Client: The target is bacterial 6-carboxytetrahydropterin synthase: MVFKVYIRFVVGSDGQSPREMHGPFTEVEYLREQGLLAPYEEDIVSDIFAKFNQELPCPPWSSSHWPDDAISWFKVTAQYFVSEMYNLVALLNEHGIQVRVLKCDKLFKIFYEDEFQVVALDKRF

The starting minibinder is: MSKEELRRLIERVLREDEEGWSGFREIRELIREYVRERKREGRSSEEVRRELRALVGEVLEKHGFPPIDFIVELWRMIAEELQ

Backbone model:
């Protein structure tokens, strides 16, 4: 049985809102800018980026009908991409950077959905 | 810098940076500069935000999409710079 669970990966201080936190790709870019990635780590990251760029559909972000605070989530069943995100998490952990894994089974409003991901608001108030 | 010039510069960065790493930083700075110029002109924050969302979204959609957190961070940066 497959659970309908959505998953996000965030990096940031404990006091920050998840909407204010960075993602793992942004944090890895920071490490690269500082010259902190070993050559084999650069190869791993480049391979992961290429996989996402080639195989993950790009939501139509140019549409103006989505709220600015809509956030992307992976479907947990998108194992290929979720697995690659965990590989990135492991790399960041080796550099002392902890990644928070956020999971939910209910989103307030979904504006876009494909096989692997959604763009949605996650809160009601 | 004009909107058309911004689009062309971002497209050049994406084309020339096969790995997308240093390009991400350069794109952020180009957008920040554009936003600052529009603020000095007294343009509406809402208009600039909408304009950039459309422009940047189209370019990234066309040239291959960087990871999701790049886009979310970019929208956050634009909103912060306009305030």
């Amino acid at each position: 049985m497959v659970f309908k669970v959505y998953i996000r990966f965030v990096v940031g201080s404990d006091g920050q809102s998840p909407r204010e936190m960075h993602g793992p790709f942004t944090e890895v870019e920071y490490l690269r800018e500082q010259g902190l990635l070993a050559p084999y780590e650069e190869d791993i990251v480049s391979d992961i980026f290429a996989k996402f760029n080639q195989e993950l559909p790009c939501p139509p972000w140019s549409s103006s009908h989505w709220p600015d605070d809509a956030i992307s989530w992976f479907k947990v069943t998108a194992q290929y991409f979720v697995s690659e995100m965990y590989n990135l998490v492991a790399l960041l952990n080796e550099h002392g950077i902890q990644v928070r894994v956020l999971k939910c089974d209910k989103l307030f409003k979904i504006f876009y959905e494909d096989e692997f991901q959604v763009v949605a608001l996650d809160k009601r108030f | 810098m004009s909107k058309e010039e911004l689009r062309r510069l971002i497209e050049r960065v994406l084309r020339e940076d096969e790995e997308g790493w240093s390009g991400f930083r350069e794109i952020r700075e180009l957008i920040r500069e554009y936003v600052r110029e529009r603020k000095r002109e007294g343009r509406s924050s809402e208009e600039v935000r909408r304009e950039l969302r459309a422009l940047v979204g189209e370019v990234l959609e066309k040239h291959g999409f960087p990871p999701i957190d790049f886009i979310v961070e970019l929208w956050r940066m634009i909103a912060e710079e306009l305030q």

How does it sit?

Consultant: All structures and binding effects here, however plausible, are computed rather than measured. The binder's third helix lies along the target's Cys58–Asp68 loop, and its fourth reaches target Gly23, Phe25 and Thr26. Binder Trp21 rests on target Phe49, while binder Glu19 forms a salt bridge with target Arg32.

Client: Claim: the p.Ile68Ala+p.Ile71Met variant is a better binder than the starting design. Agree or disagree?

Consultant: Agree, it is predicted to bind better, and becomes the parent sequence. In helix 4, Ile68 packs against target Ser72 and Phe74, whereas Ala68 hydrogen-bonds through its backbone to target Gln117. The smaller side chain may allow a closer approach. Met71, like isoleucine, rests on target Trp61. Neither substitution can be credited alone.

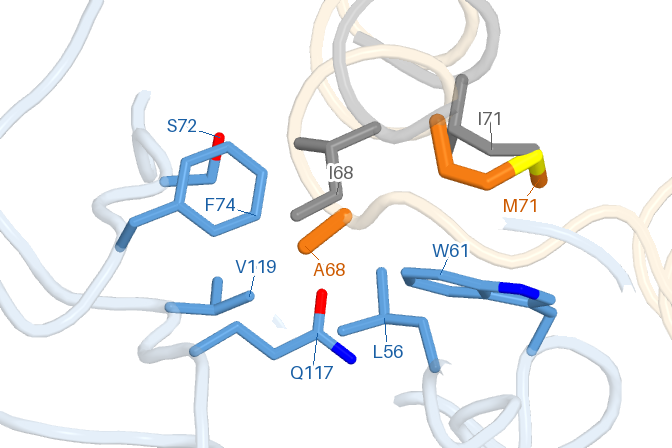
p.Ile68Ala+p.Ile71Met near target Trp61, Ser72 and Gln117, with old side chains gray, new ones orange and target residues blue. Here and below, any dashes link polar atoms that lie close in one sampled model; only those that persist from model to model count as bonds in the text.

Client: Does p.Pro66Ser+p.Asp69Glu weaken the interaction?

Consultant: No, the modelled interaction tightens, and both are carried forward. Loop residue Pro66 only grazes the target. Serine adds a hydroxyl and a backbone NH, and hydrogen-bonds to target Asn53, Leu56 and Gln117. In helix 4, the longer Glu69 trades a side-chain bond to target Ser72 for contact with target Gly23 and Phe25. Either change could help.

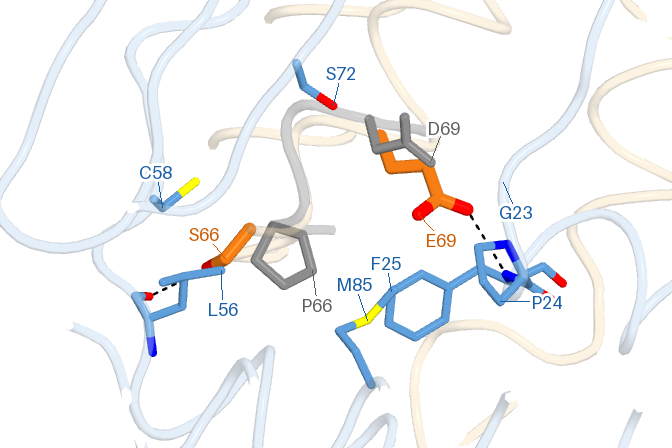
p.Pro66Ser+p.Asp69Glu near target Gly23, Phe25, Leu56 and Ser72.

Client: Quick sanity check on p.Phe24Asn+p.Arg53Trp: gain, loss, or wash?

Consultant: A large predicted loss. Arg53, in helix 3, pairs with target Asp68 and bonds to the backbone of target Trp66. Tryptophan gives up both, lying against target Trp61, Ser64 and His65, and the binder shifts. Position 24 barely reaches target Glu29 either way, so the lost charge pair is a plausible cause.

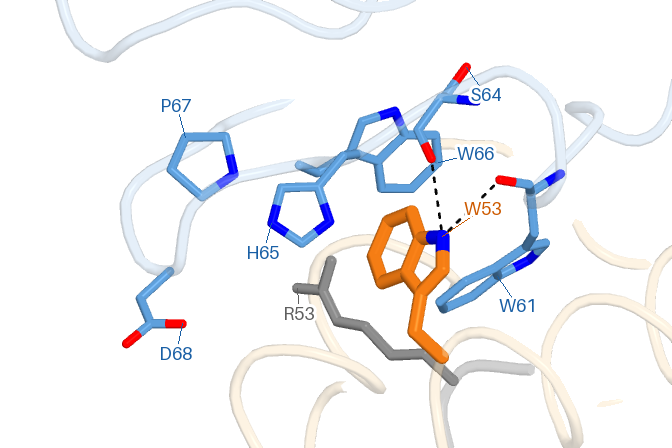
p.Arg53Trp near target Trp61, His65, Trp66 and Asp68.

Client: Evaluate the effect of p.Ala54Arg+p.Glu61Leu on affinity.

Consultant: Predicted affinity falls sharply, with no reliable placement of the binder. Both sit in helix 3. Glu61 hydrogen-bonds to target Ser62, which leucine's side chain cannot do, and arginine adds bulk where Ala54 skims that same serine. Without a dependable structure, these remain guesses.

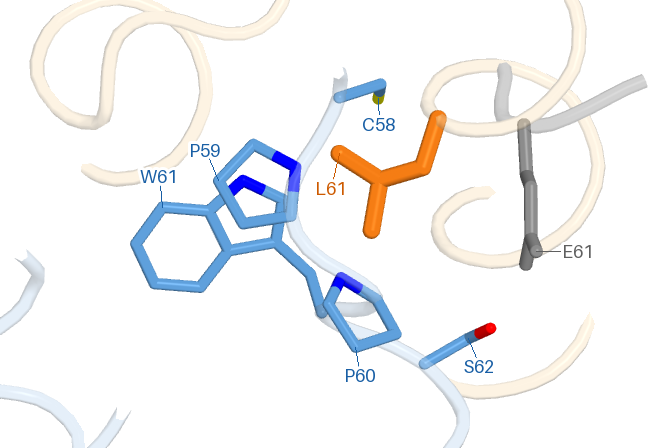
p.Glu61Leu near target Pro60, Trp61 and Ser62.

Client: Claim: p.Arg25Phe+p.Gly57Leu+p.Gly64Ser improves on the parent sequence. Agree or disagree?

Consultant: Disagree; it is predicted to bind far worse, and its position is uncertain. Phenylalanine cannot keep the salt bridge from Arg25, in helix 2, to target Glu33. Gly57 lies near target Trp61 and Ser62, and Gly64 near target Asn53 and Cys58, where side chains might not fit.

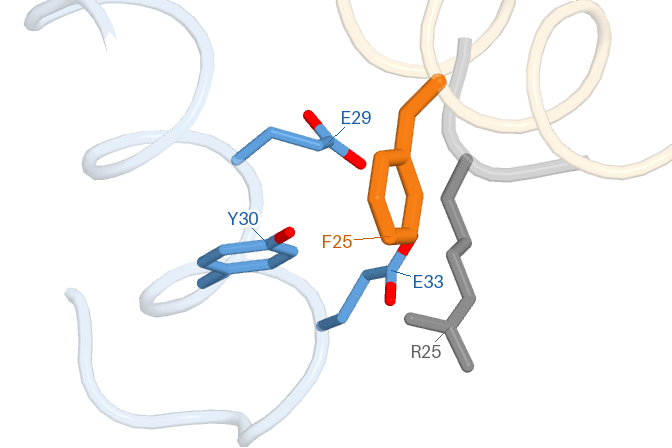
p.Arg25Phe near target Glu29, Tyr30 and Glu33.

Client: Does p.Leu60Phe weaken the interaction?

Consultant: No, it is predicted to tighten it, giving a new parent sequence. Both side chains only brush target Trp61, so direct contact doesn't explain the gain. Elsewhere, binder Glu19 pairs with target Arg32, and binder Phe24 and Glu61 gain hydrogen bonds to target Glu29 and Trp61, respectively. The ring may help settle helix 3.

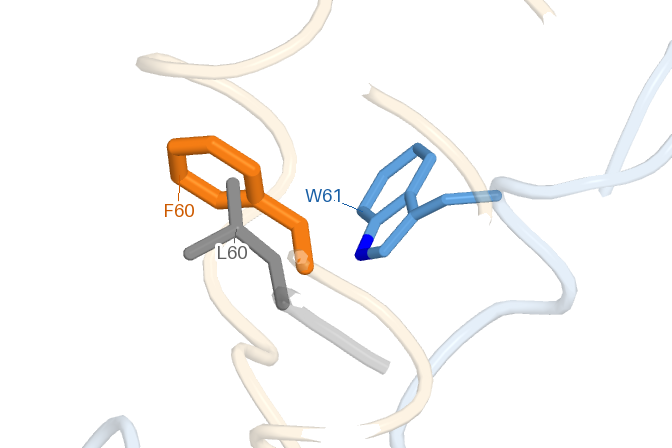
p.Leu60Phe beside target Trp61.

Client: Quick check on p.Glu73Val+p.Arg76Gln: gain, loss, or wash?

Consultant: A heavy loss, as modelled. Glu73 packs against target His22 and hydrogen-bonds to target Gly23 and Thr26; valine keeps only a faint touch on the threonine. Gln76 loses arginine's bond to the backbone of target Ala70. Helix 4 seems to need these polar anchors.

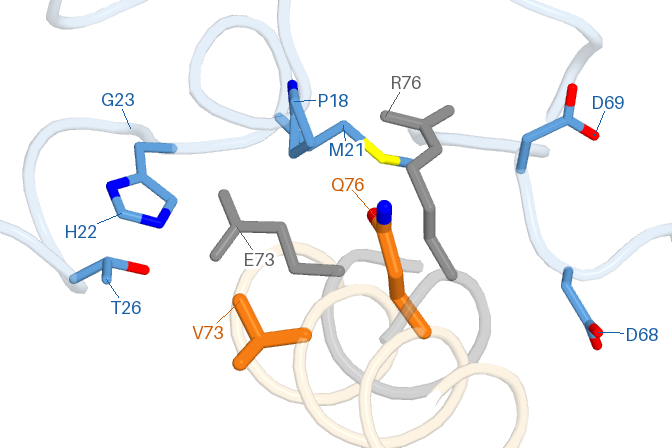
p.Glu73Val+p.Arg76Gln near target Met21, His22, Gly23 and Thr26.

Client: Evaluate the effect of p.Arg49Lys+p.Gly64Ala+p.Ser66Ala.

Consultant: Predicted affinity drops steeply. Lys49 preserves the salt bridge to target Asp68, and Ala64 stays marginal, like the glycine. Ala66 keeps its backbone bonds but lacks the hydroxyl that reaches the backbones of target Asn53 and Leu56. That is the clearest suspect, though replacing glycine could also strain the loop.

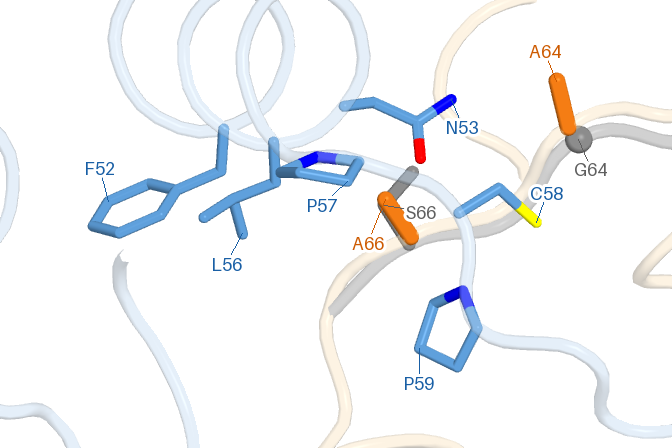
p.Gly64Ala+p.Ser66Ala near target Asn53, Leu56 and Cys58.

Client: Claim: p.Phe24Val+p.Arg28Phe binds better than the parent sequence. Agree or disagree?

Consultant: Disagree; predicted binding is much worse. In helix 2, Arg28 bonds to target Thr26 and pairs with target Glu29, whereas phenylalanine finds no lasting partner. Val24 contacts target Glu29 and Glu33 but loses the packing of Phe24 against target Phe49. Both electrostatic and hydrophobic contacts probably suffer.

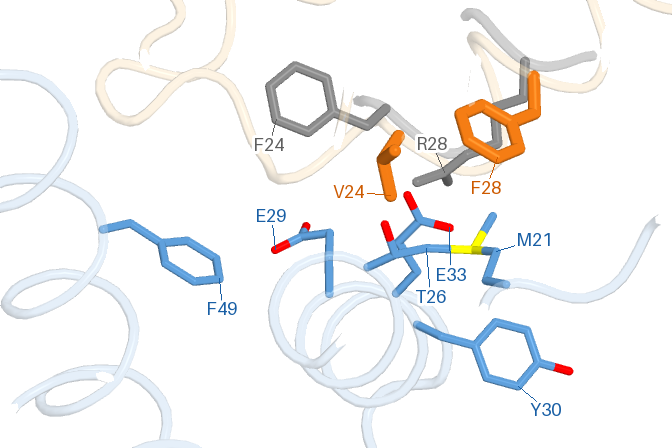
p.Phe24Val+p.Arg28Phe near target Thr26, Glu29, Glu33 and Phe49.

Client: Does p.Ser22Val+p.Glu61Asn+p.Glu73Asp weaken the interaction?

Consultant: Yes, in the prediction it does. Loop position 22 moves from target Arg32 to target Phe49. Asn61 keeps the bonds to target Trp61 and Ser62, and Asp73 keeps glutamate's partners. However, binder Arg28 loses its salt bridge to target Glu29, and binder Ser66 loosens from target Asn53. Shorter side chains may hold their bonds at a cost to the surrounding fit.

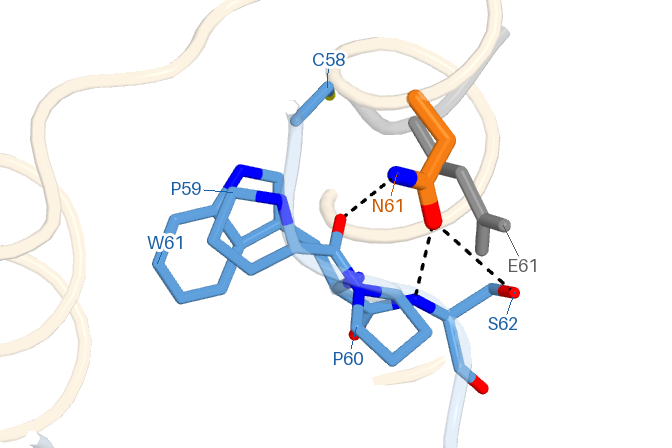
p.Glu61Asn near target Pro59, Pro60, Trp61 and Ser62.

Client: And p.Trp21Tyr+p.Met71Ile: gain, loss, or wash?

Consultant: A predicted loss. Trp21 spreads from its loop across target Glu29, Arg32, Val45 and Phe49, while the smaller tyrosine keeps only Phe49. Ile71 still meets target Trp61. Reduced coverage is a likely cause, but the return to isoleucine may contribute.

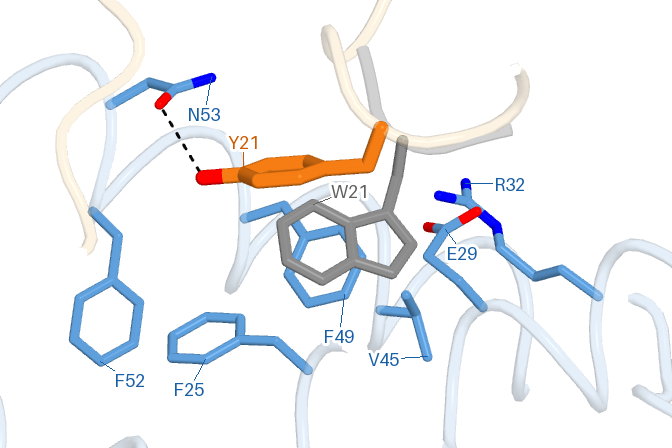
p.Trp21Tyr near target Glu29, Arg32, Val45 and Phe49.

Client: Evaluate the effect of p.Arg25Tyr+p.Ser66Val+p.Glu73Asp.

Consultant: Computed affinity decreases greatly. Tyr25 still touches target Glu33 but cannot form a salt bridge. Val66 packs against target Asn53, Leu56 and Cys58 without any of serine's hydrogen bonds, and binder Ala68 loses its bond to target Gln117. Asp73 retains its partners. Greasy contact appears a poor replacement for these polar links.

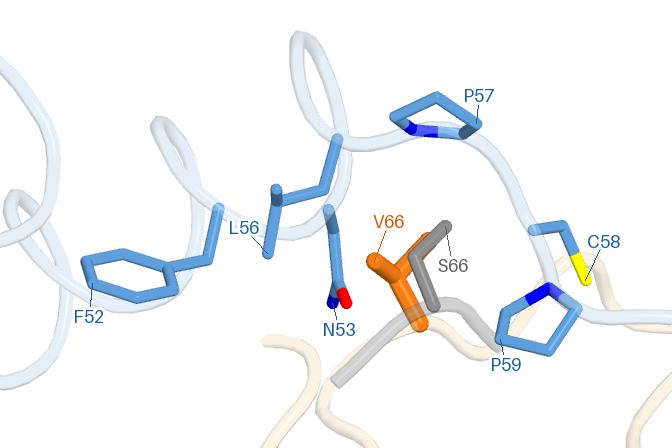
p.Ser66Val near target Asn53, Leu56 and Cys58.

Client: Claim: p.Met71Phe is a better binder than the parent sequence. Agree or disagree?

Consultant: Disagree; it is expected to bind far worse. Both side chains rest on target Trp61, but with phenylalanine, binder Phe24 leaves target Phe49 and binder Ser66 loses some contact with target Asn53. The rigid ring may disturb a fit that flexible methionine accommodates.

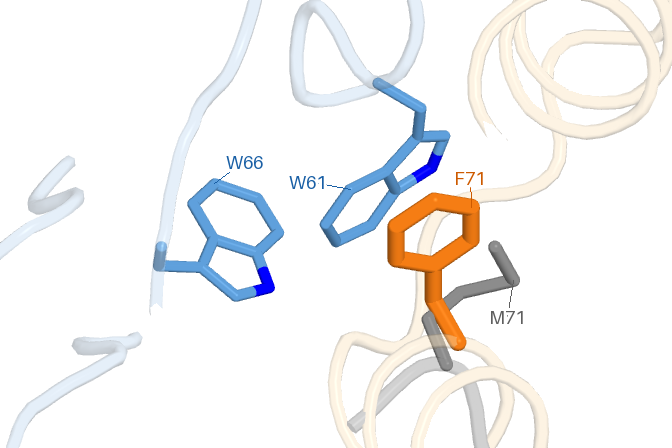
p.Met71Phe near target Trp61 and Trp66.

Client: Does p.Trp21Phe+p.Met71Pro weaken the interaction?

Consultant: Yes, the predicted weakening is severe. Phe21, like tyrosine, retains only target Phe49. Pro71 still touches target Trp61, but proline may distort helix 4, and neighboring binder Val72 loses target Ala70.

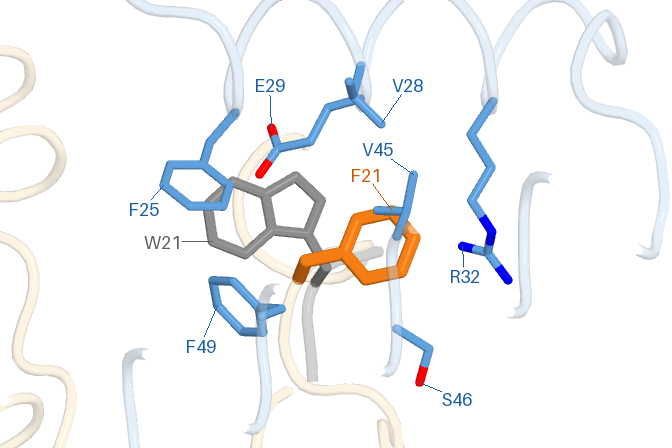
p.Trp21Phe near target Glu29, Arg32, Val45 and Phe49.

Client: Quick check on p.Tyr34Phe+p.Glu61Gln+p.Pro67Ile: gain, loss, or wash?

Consultant: A predicted gain, so all three join the parent sequence. Loop residue Ile67 keeps proline's contacts with target Phe49 and Asn53 and adds target Phe25 and Phe52, an aromatic patch suited to a hydrophobic side chain. Gln61 preserves glutamate's hydrogen bonds and packs against target Trp61, suggesting charge is unnecessary there. Position 34 has no stable target contact either way. Their separate contributions are unknown.

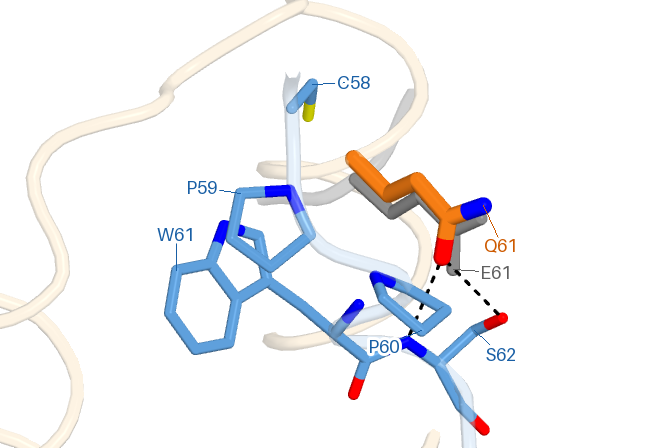
p.Glu61Gln near target Pro60, Trp61 and Ser62.

Client: Evaluate the effect of p.Gly57Ile+p.Ala68Leu.

Consultant: Predicted affinity falls drastically, and no trustworthy binding arrangement emerges. Gly57 sits beside target Trp61 and Ser62, while Ala68 nestles against that tryptophan and bonds to target Gln117. Crowding at either position is plausible, though unconfirmed.

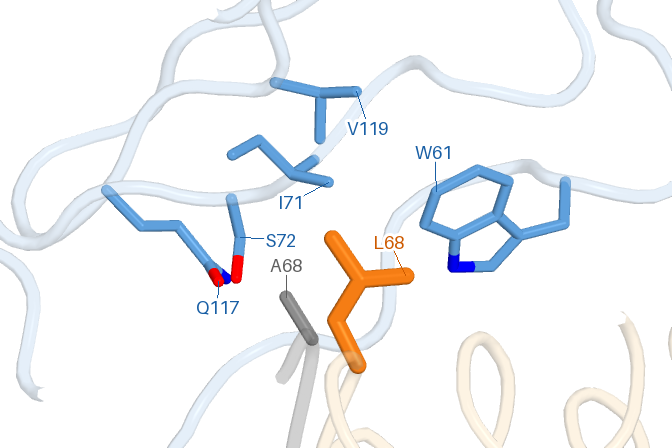
p.Ala68Leu near target Trp61, Ser72, Gln117 and Val119.

Client: Which design is best overall?

Consultant: The one carrying p.Tyr34Phe+p.Leu60Phe+p.Glu61Gln+p.Pro66Ser+p.Pro67Ile+p.Ile68Ala+p.Asp69Glu+p.Ile71Met. It has a confidently modelled interface and is predicted to bind far better than the start.

Its sequence is: MSKEELRRLIERVLREDEEGWSGFREIRELIREFVRERKREGRSSEEVRRELRALVGEVFQKHGFSIAEFMVELWRMIAEELQ

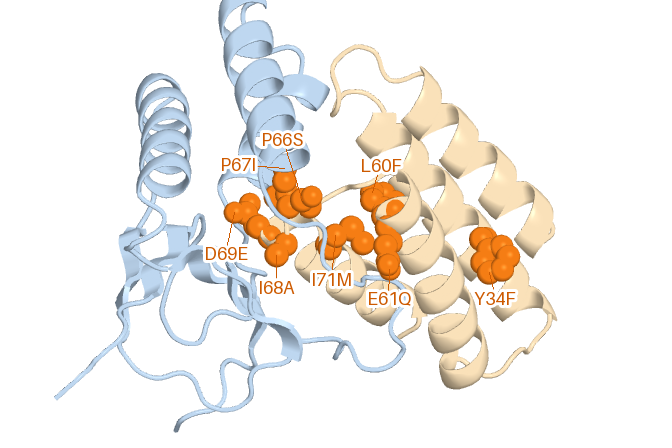
The final complex, with the target pale blue, the binder pale orange and side chains that differ from the start as orange spheres.

Client: What does this target want from a binder?

Consultant: The predictions favor hydrophobic cover around target Phe49, from binder Trp21, Phe24 and Ile67, and a close fit around target Trp61, from small Ala68 and flexible Met71 on the binder. Binder Phe60 appears to help indirectly.

They also favor hydrogen bonding by binder Gln61, Ser66, Glu69 and Glu73, often to the target's backbone. Binder Arg25 and Arg28 suit target Glu29 and Glu33, while binder Arg49 and Arg53 suit target Asp68.

They disfavor phenylalanine at binder position 71, smaller rings at 21, added bulk at 57 or 68, and hydrophobic replacements for the polar anchors. Apart from the isolated changes at 60 and 71, these preferences are inferred from substitutions made together.